# Reading a nanobody interface on a phasin domain

The binder covers a helical surface of a phasin domain-containing protein from Arhodomonas aquaeolei, where charged and polar side chains mingle with leucines. Nothing here is measured in a laboratory: structures and outcomes alike come from computer prediction.

Target: METGPETPSMPRPDWSAMLTPQRELMEAWLGFAEQLTRLHMDTMRRCMELALEETRCMMAVHDERSLQDYWQHQRGFLEELDTTIGQELQGVRSLGERLAREVTHTAPAGEGETRANDAA

Starting nanobody: QVQLVESGGGLVQAGGSLRLSCAASGRTSGLDNMGWFRQAQGKEREFVATINLKDGSRYYTNSVKGRFTISRDDATNTVYLQMNSLKPEDTAIYYCAANHLSYPEFALDDAFYYYWGQGTQVTVSS

This is the structural model for those sequences.
Amino acid sequence: METGPETPSMPRPDWSAMLTPQRELMEAWLGFAEQLTRLHMDTMRRCMELALEETRCMMAVHDERSLQDYWQHQRGFLEELDTTIGQELQGVRSLGERLAREVTHTAPAGEGETRANDAA
Amino acid sequence: QVQLVESGGGLVQAGGSLRLSCAASGRTSGLDNMGWFRQAQGKEREFVATINLKDGSRYYTNSVKGRFTISRDDATNTVYLQMNSLKPEDTAIYYCAANHLSYPEFALDDAFYYYWGQGTQVTVSS
Repeated sequence: METGPETPSMPRPDWSAMLTPQRELMEAWLGFAEQLTRLHMDTMRRCMELALEETRCMMAVHDERSLQDYWQHQRGFLEELDTTIGQELQGVRSLGERLAREVTHTAPAGEGETRANDAA
Repeated sequence: QVQLVESGGGLVQAGGSLRLSCAASGRTSGLDNMGWFRQAQGKEREFVATINLKDGSRYYTNSVKGRFTISRDDATNTVYLQMNSLKPEDTAIYYCAANHLSYPEFALDDAFYYYWGQGTQVTVSS
């Protein structure tokens, strides 16, 4: 039985190790996309609910008293819209920051690459 | 706008109980989740318990399951956290929080809570 000669000291490629960083990056992107979609759907649901409420209030105007009630409602409507936008912006920022951390943490430097975070 | 006011914190011996309250005021009809987060000194704020105000689903972090119970009073827009069998590790500032997000993953993560109370100190002595 012949034992093969030793190959040069070059190791065999480990396909699992080579692909693991790419798989982790793809999982981070897919998770981000799912959460962003759900956040956006919640915002659209909120905006639709507010639009339907506003329409209902407008359709109830039929005399001077109901017109006064309508104007009193408008400040609350604007506050709820402002809050909806604020929550969306906070959520988008939080998801973006989380993705950025996951990408920088799981994106290994290739051979010869240097991490940029050593200032000292 | 929604304002959250916590009450019920204090000092208690290990094994004791406290009940925290969080009253929500203002335009509360659109809220989906209300609940509790805590921050021990020198640590990051962590999820404790939340309740979905639309369907009643309740979520707890593992370290408090079986000891803490979250509940609500629909008539007063108040959420309670009953804390039993308290341990020194439960010492923290407890914050009430609320949001307008319906997906369950947003109920467990403090990054998606828009409204916050001022916090109430809970100290458990050994």

Numbering runs sequentially along each chain, without an antibody scheme. Every substitution is in the binder, in loop CDR1 (positions 27 to 32 here) or CDR3 (100 to 115). Each variant is built on and compared with the reference, the best design so far.

## Asp32→Pro and Tyr103→Ser

Asp32 forms a salt bridge with the target's Arg45, and Tyr103 packs against its Arg38 and Asp42. The variant scores below the reference. Ser103 hydrogen-bonds to Asp42, but Pro32 holds no steady contact. Losing either the charge pair or the ring could be responsible.

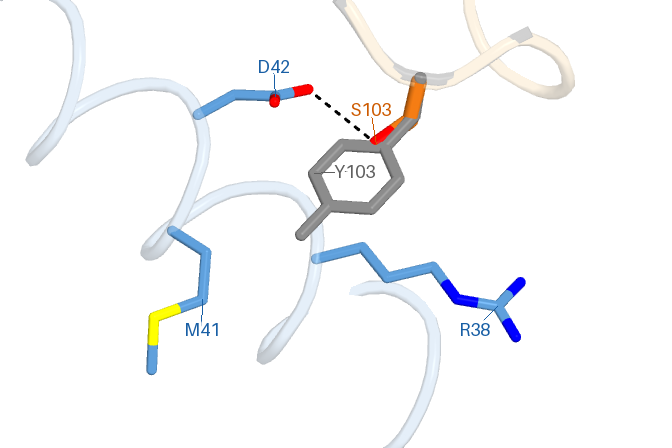
Tyr103→Ser, with the old side chain gray, the new one orange, and target Arg38, Met41 and Asp42 blue. Throughout, dashed lines are the polar contacts of just the one model drawn; a bond that most other predictions lack is treated as absent in the text.

## Phe106→Val

Phe106 lies against the target's Arg38 and Leu39. The calculation strongly disfavors valine and cannot place the binder reliably. A short, branched side chain probably cannot cover the same surface.

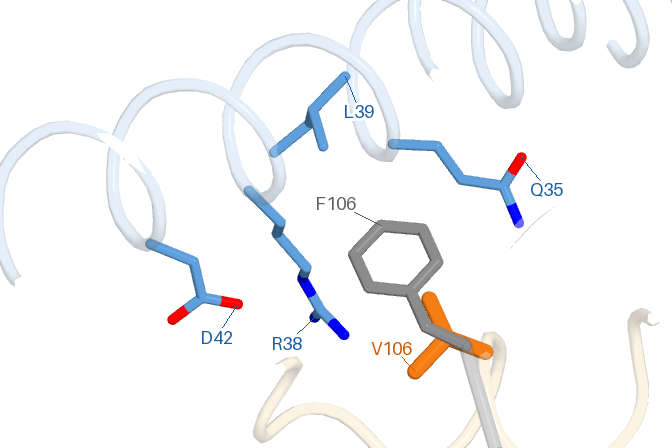
Phe106→Val beside target Arg38 and Leu39.

## Leu101→Lys

Leu101 touches the target's Leu39, Asp42 and Gln87. Lysine scores above it and enters the reference. Lys101 packs on Asp42, while the binder's Phe112 picks up Leu39. A polar side chain may suit this acidic neighbor better, although no salt bridge appears.

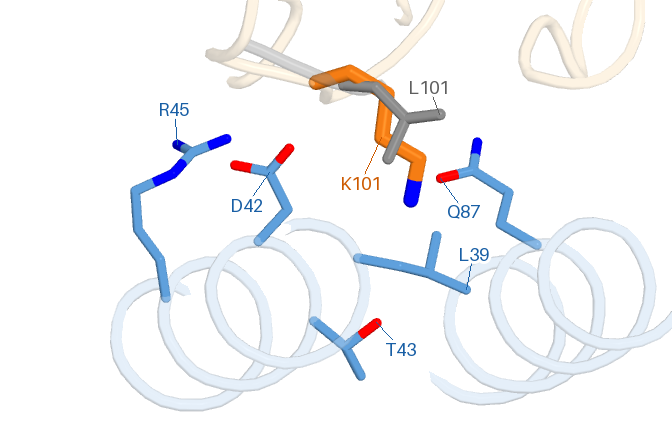
Leu101→Lys among target Leu39, Asp42 and Gln87.

## Tyr103→Leu and Tyr115→Arg

Tyr103 rests on the target's Arg38 and Asp42; Tyr115 hydrogen-bonds to its Glu80 and packs on Thr83. The pair is expected to hurt greatly. Leu103 keeps only Arg38, and Arg115 merely grazes Thr83. Both sites lose contact, so the blame cannot be divided.

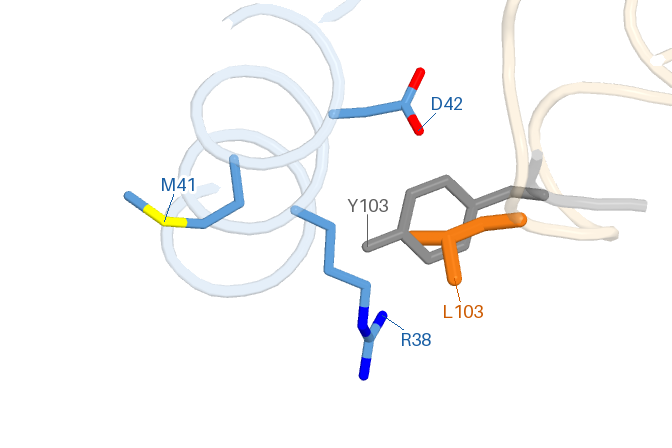
Tyr103→Leu near target Arg38 and Asp42.

## Tyr114→His

Tyr114 packs against the target's Thr83 and Gln87. Histidine scores about level, and the reference stands. The smaller ring reaches both partners, suggesting that tyrosine's full bulk is unnecessary.

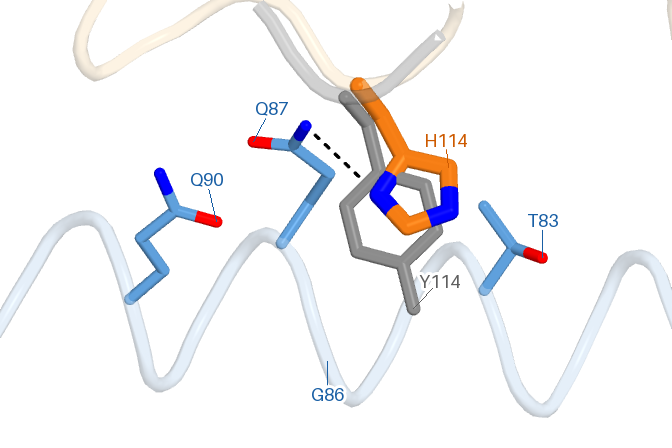
Tyr114→His beside target Thr83 and Gln87.

## Asp32→Glu

Asp32 pairs with the target's Arg45. Lengthening it is computed to be unfavorable. Glu32 keeps the salt bridge, but the binder's Gln1 leaves the target's Glu79. The extra carbon may shift how the binder sits.

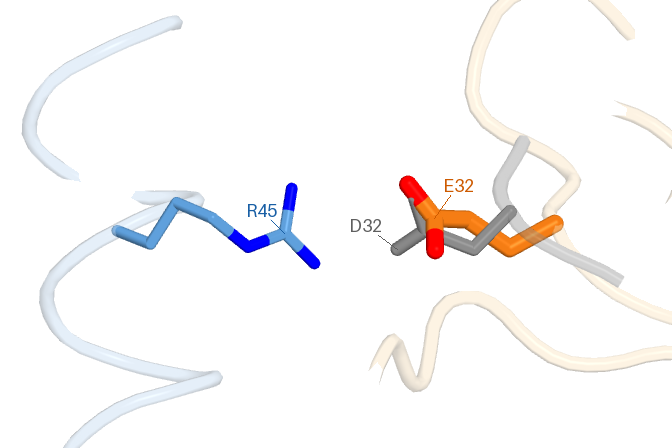
Asp32→Glu facing target Arg45.

## Gly30→Leu and Ser102→Gln

Gly30 brushes the target's Arg46, and Ser102 hydrogen-bonds to its Asp42 through backbone and side chain. This variant is disfavored. Leu30 reaches the target's Glu49, and Gln102 keeps the bonds while also packing on Arg45. These added contacts do not explain the decline.

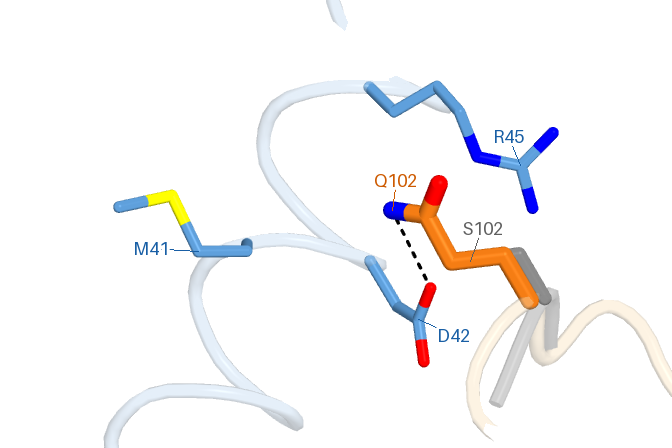
Ser102→Gln near target Asp42 and Arg45.

## Ala111→His and Tyr114→Gln

Ala111 makes a backbone hydrogen bond to the target's Gln90, and Tyr114 rests on its Thr83 and Gln87. The combination is computed to be favorable, and both substitutions are carried forward. His111 bonds through the backbone to Gln87 and packs on the target's Ser94, while Gln114 keeps tyrosine's partners. The binder's Lys101 also reaches Gln87. A closer fit around that glutamine may explain the gain, which belongs to the pair.

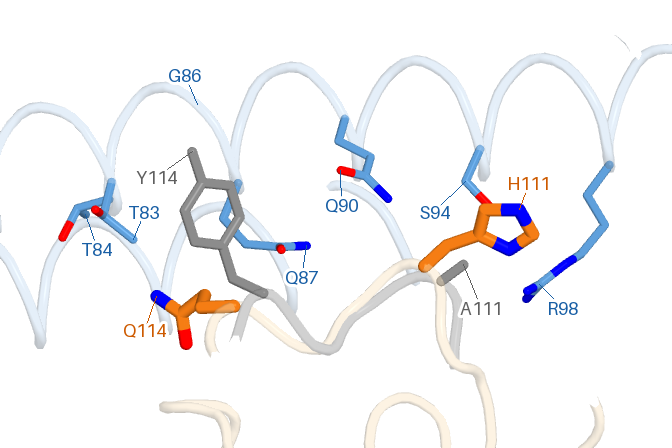
Ala111→His and Tyr114→Gln along target Thr83, Gln87, Gln90 and Ser94.

## Tyr103→Phe

Tyr103 covers the target's Arg38 and Asp42. The calculation is indifferent to phenylalanine, so tyrosine stays. Phe103 keeps both contacts and adds the target's Met41, implying that the hydroxyl is dispensable.

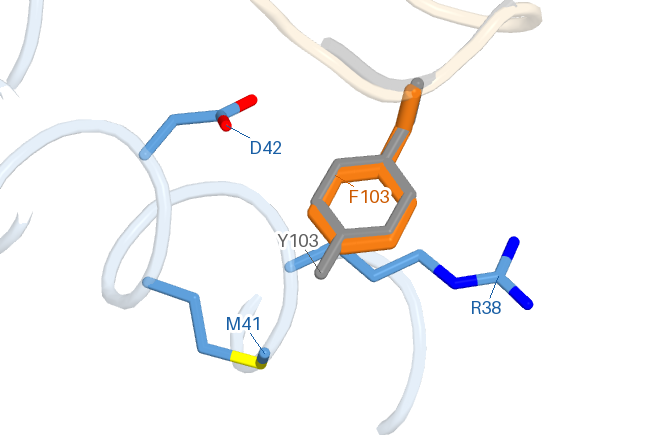
Tyr103→Phe against target Arg38, Met41 and Asp42.

## Ser29→Asn and Phe106→Tyr

Ser29 lightly touches the target's Arg46, and Phe106 packs on its Arg38 and Leu39. The variant scores below the reference. Asn29 remains peripheral, while Tyr106 keeps the packing and hydrogen-bonds to the backbone of the target's Gln35. The binder's Arg27 loses its bond to the target's His73, but the cause of the decline is unclear.

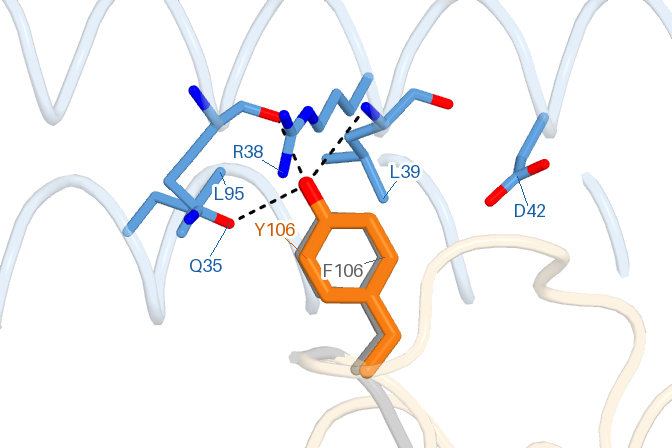
Phe106→Tyr beside target Gln35, Arg38 and Leu39.

## Gln114→Asn

Gln114 lies on the target's Thr83 and Gln87. Shortening it is expected to hurt. Asn114 touches both, yet the binder's Lys101 loses Gln87 and its Arg27 loses His73. Since glutamine and both rings reach farther, asparagine may be too short to seat the loop equally well.

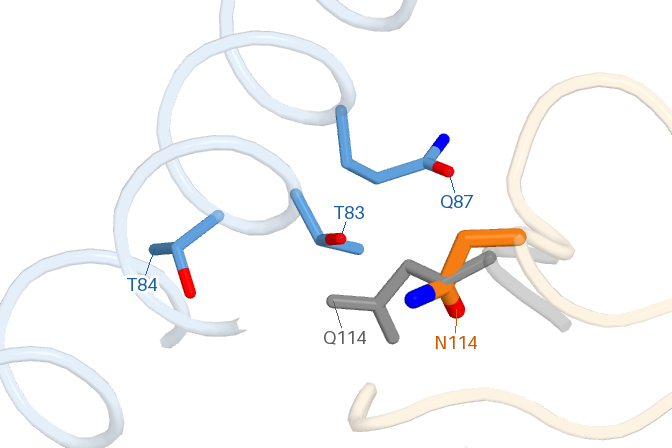
Gln114→Asn near target Thr83 and Gln87.

## Asp109→Gln and Phe112→Asn

Asp109 forms a salt bridge with the target's Arg98, and Phe112 packs among its Leu39, Gly91 and Leu95. The calculation disfavors the pair. Gln109 finds no lasting partner, and Asn112 only skims the target's Gln87. The lost charge pair and the lost hydrophobic cover are both plausible causes.

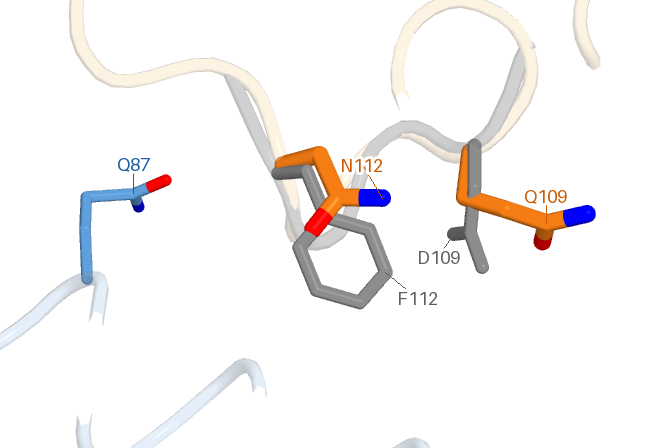
Phe112→Asn and Asp109→Gln with target Gln87, the old binder overlaid on the new pose.

## Lys101→Leu

Lys101 packs on the target's Asp42 and Gln87. Restoring leucine is computed to be unfavorable. Leu101 touches both and adds Leu39, so this position again seems to value polarity over extra hydrophobic contact.

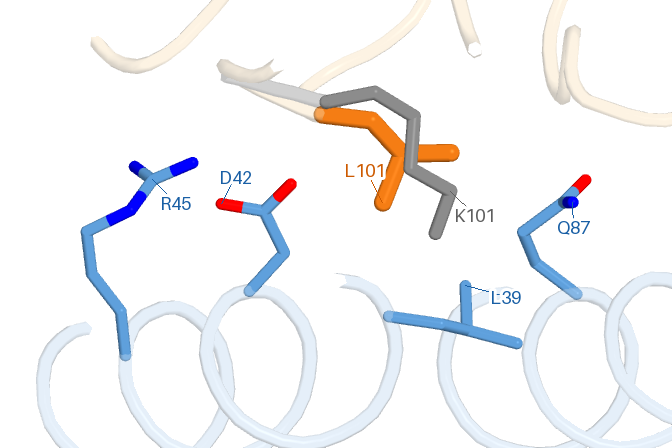
Lys101→Leu among target Leu39, Asp42 and Gln87, the old binder overlaid on the new pose.

## His100→Asn and Ser102→Asn

His100 packs on and hydrogen-bonds to the target's Arg46, with a backbone bond to Arg45; Ser102 bonds to its Asp42. The variant scores far below the reference. Both asparagines keep the backbone bonds, but the side-chain bonds to Arg46 and Asp42 vanish. Hydrogen bonds need precise geometry, which the amides apparently fail to supply.

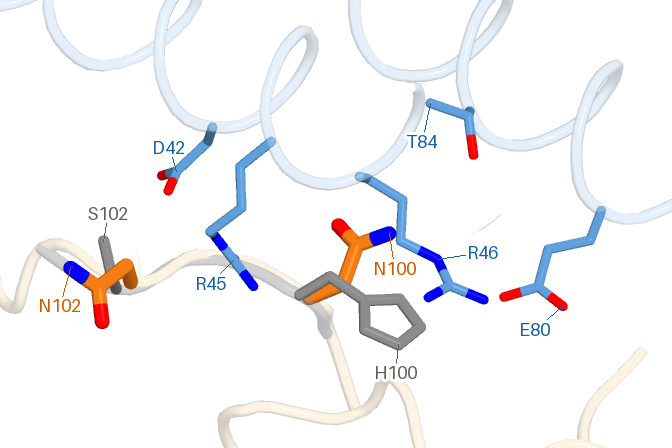
His100→Asn and Ser102→Asn facing target Asp42, Arg45 and Arg46.

## Lys101→His

Lys101 sits against the target's Asp42 and Gln87. Histidine is computed to be roughly neutral, and lysine is retained. His101 packs on and hydrogen-bonds to both, though other binder residues lose bonds. Because histidine is usually uncharged, polarity may matter more here than a full positive charge.

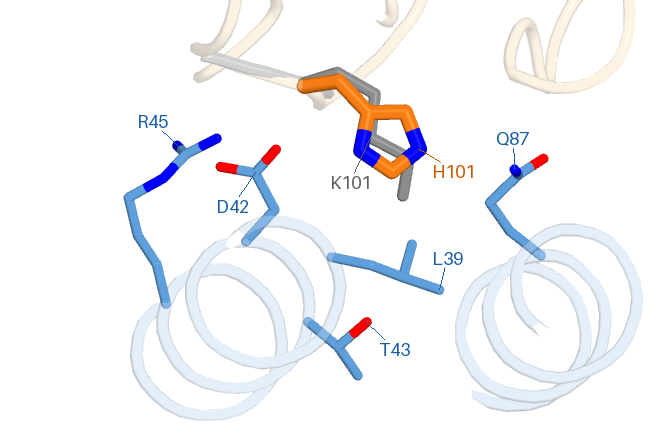
Lys101→His near target Asp42 and Gln87.

## Arg27→Tyr and Lys101→Gly

Arg27 forms a salt bridge with the target's Glu53, bonds to His73 and packs on Glu80, despite lying near the like-charged Arg46. Lys101 contacts the target's Asp42 and Gln87. Together the substitutions are strongly disfavored. Tyr27 packs on the target's Leu50 and Glu80 and hydrogen-bonds to Glu53, while Gly101 makes scant contact. The missing salt bridge, the emptied space at 101, or both could account for this.

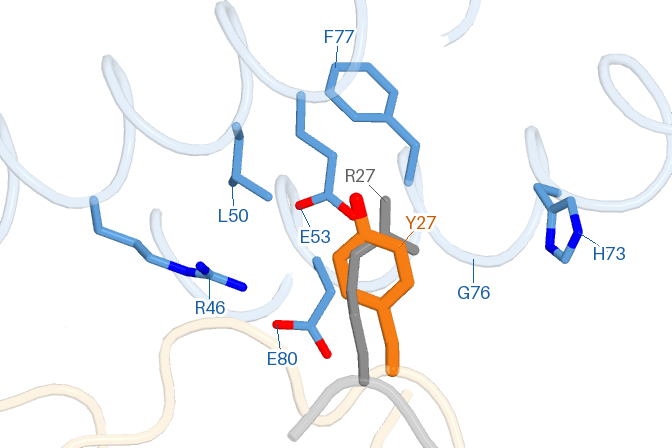
Arg27→Tyr among target Arg46, Leu50, Glu53, His73 and Glu80.

## Arg27→Leu and Glu105→Arg

Arg27 pairs with the target's Glu53, also contacting His73 and Glu80, and Glu105 pairs with its Arg38. This combination is expected to hurt severely. No dependable pose emerges. Leucine cannot form a salt bridge, and Arg105 would presumably repel Arg38, but their effects cannot be separated.

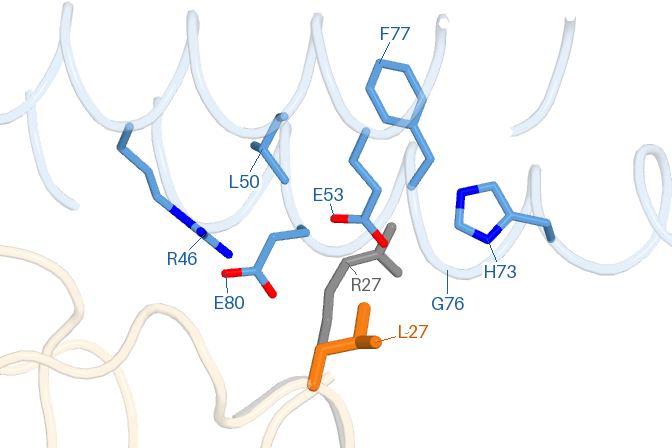
Arg27→Leu near target Glu53, His73 and Glu80, the variant overlaid on the reference's pose.

## Tyr103→His and Gln114→Asn

Tyr103 packs on the target's Arg38 and Asp42, and Gln114 on its Thr83 and Gln87. The result falls below the reference. His103 packs on and hydrogen-bonds to Arg38 but leaves Asp42, and Asn114 leaves Thr83. Asn114 is unfavorable alone, so histidine need not be at fault.

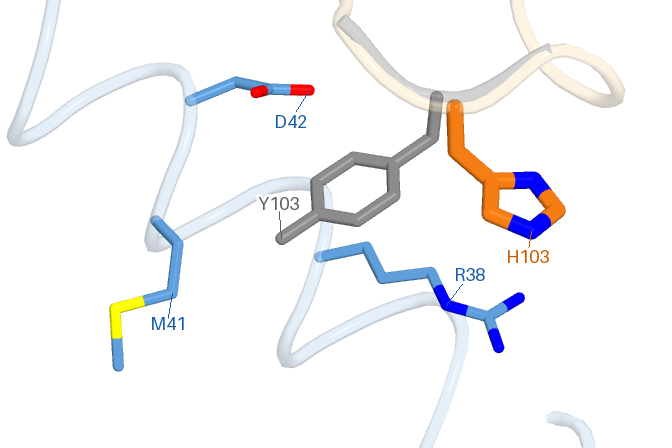
Tyr103→His beside target Arg38 and Asp42.

## What this target wants from a binder

The best design carries Leu101→Lys, Ala111→His and Tyr114→Gln. It scores far above the start, with moderate confidence in its predicted interface.

Final nanobody: QVQLVESGGGLVQAGGSLRLSCAASGRTSGLDNMGWFRQAQGKEREFVATINLKDGSRYYTNSVKGRFTISRDDATNTVYLQMNSLKPEDTAIYYCAANHKSYPEFALDDHFYQYWGQGTQVTVSS

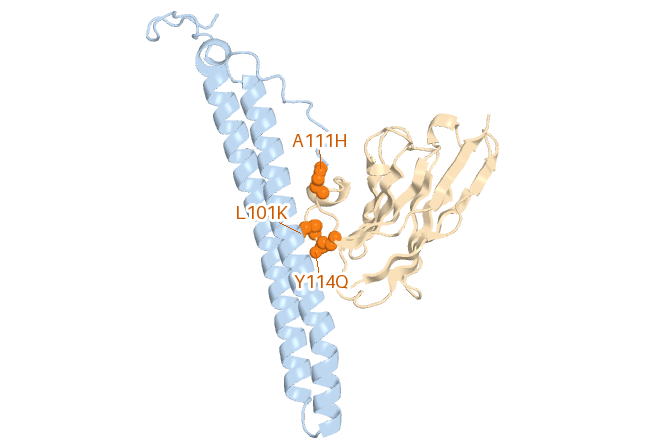
The final complex, target pale blue and binder pale orange, with side chains that differ from the start as orange spheres.

CDR3 carries most of the modelled interface. The predictions favor a large ring at binder position 106, over the target's Arg38 and Leu39, and accept tyrosine or phenylalanine at 103. At 101 they favor polar lysine or histidine beside the target's Asp42 and Gln87. His111 and Gln114 are favored together along the helix bearing Thr83, Gln87 and Ser94, and the short acid Asp32 is preferred against the target's Arg45.

Other preferences rest on paired substitutions and are less certain. They favor keeping the binder's Arg27, Glu105 and Asp109 opposite the target's Glu53, Arg38 and Arg98, respectively, along with hydrogen bonds from the binder's His100, Ser102 and Tyr115 and hydrophobic packing from its Phe112.

The predictions argue against valine at 106, leucine at 101, glutamate at 32 and asparagine at 114, and more tentatively against removing or reversing paired charges. Added contacts alone do not make a design score higher.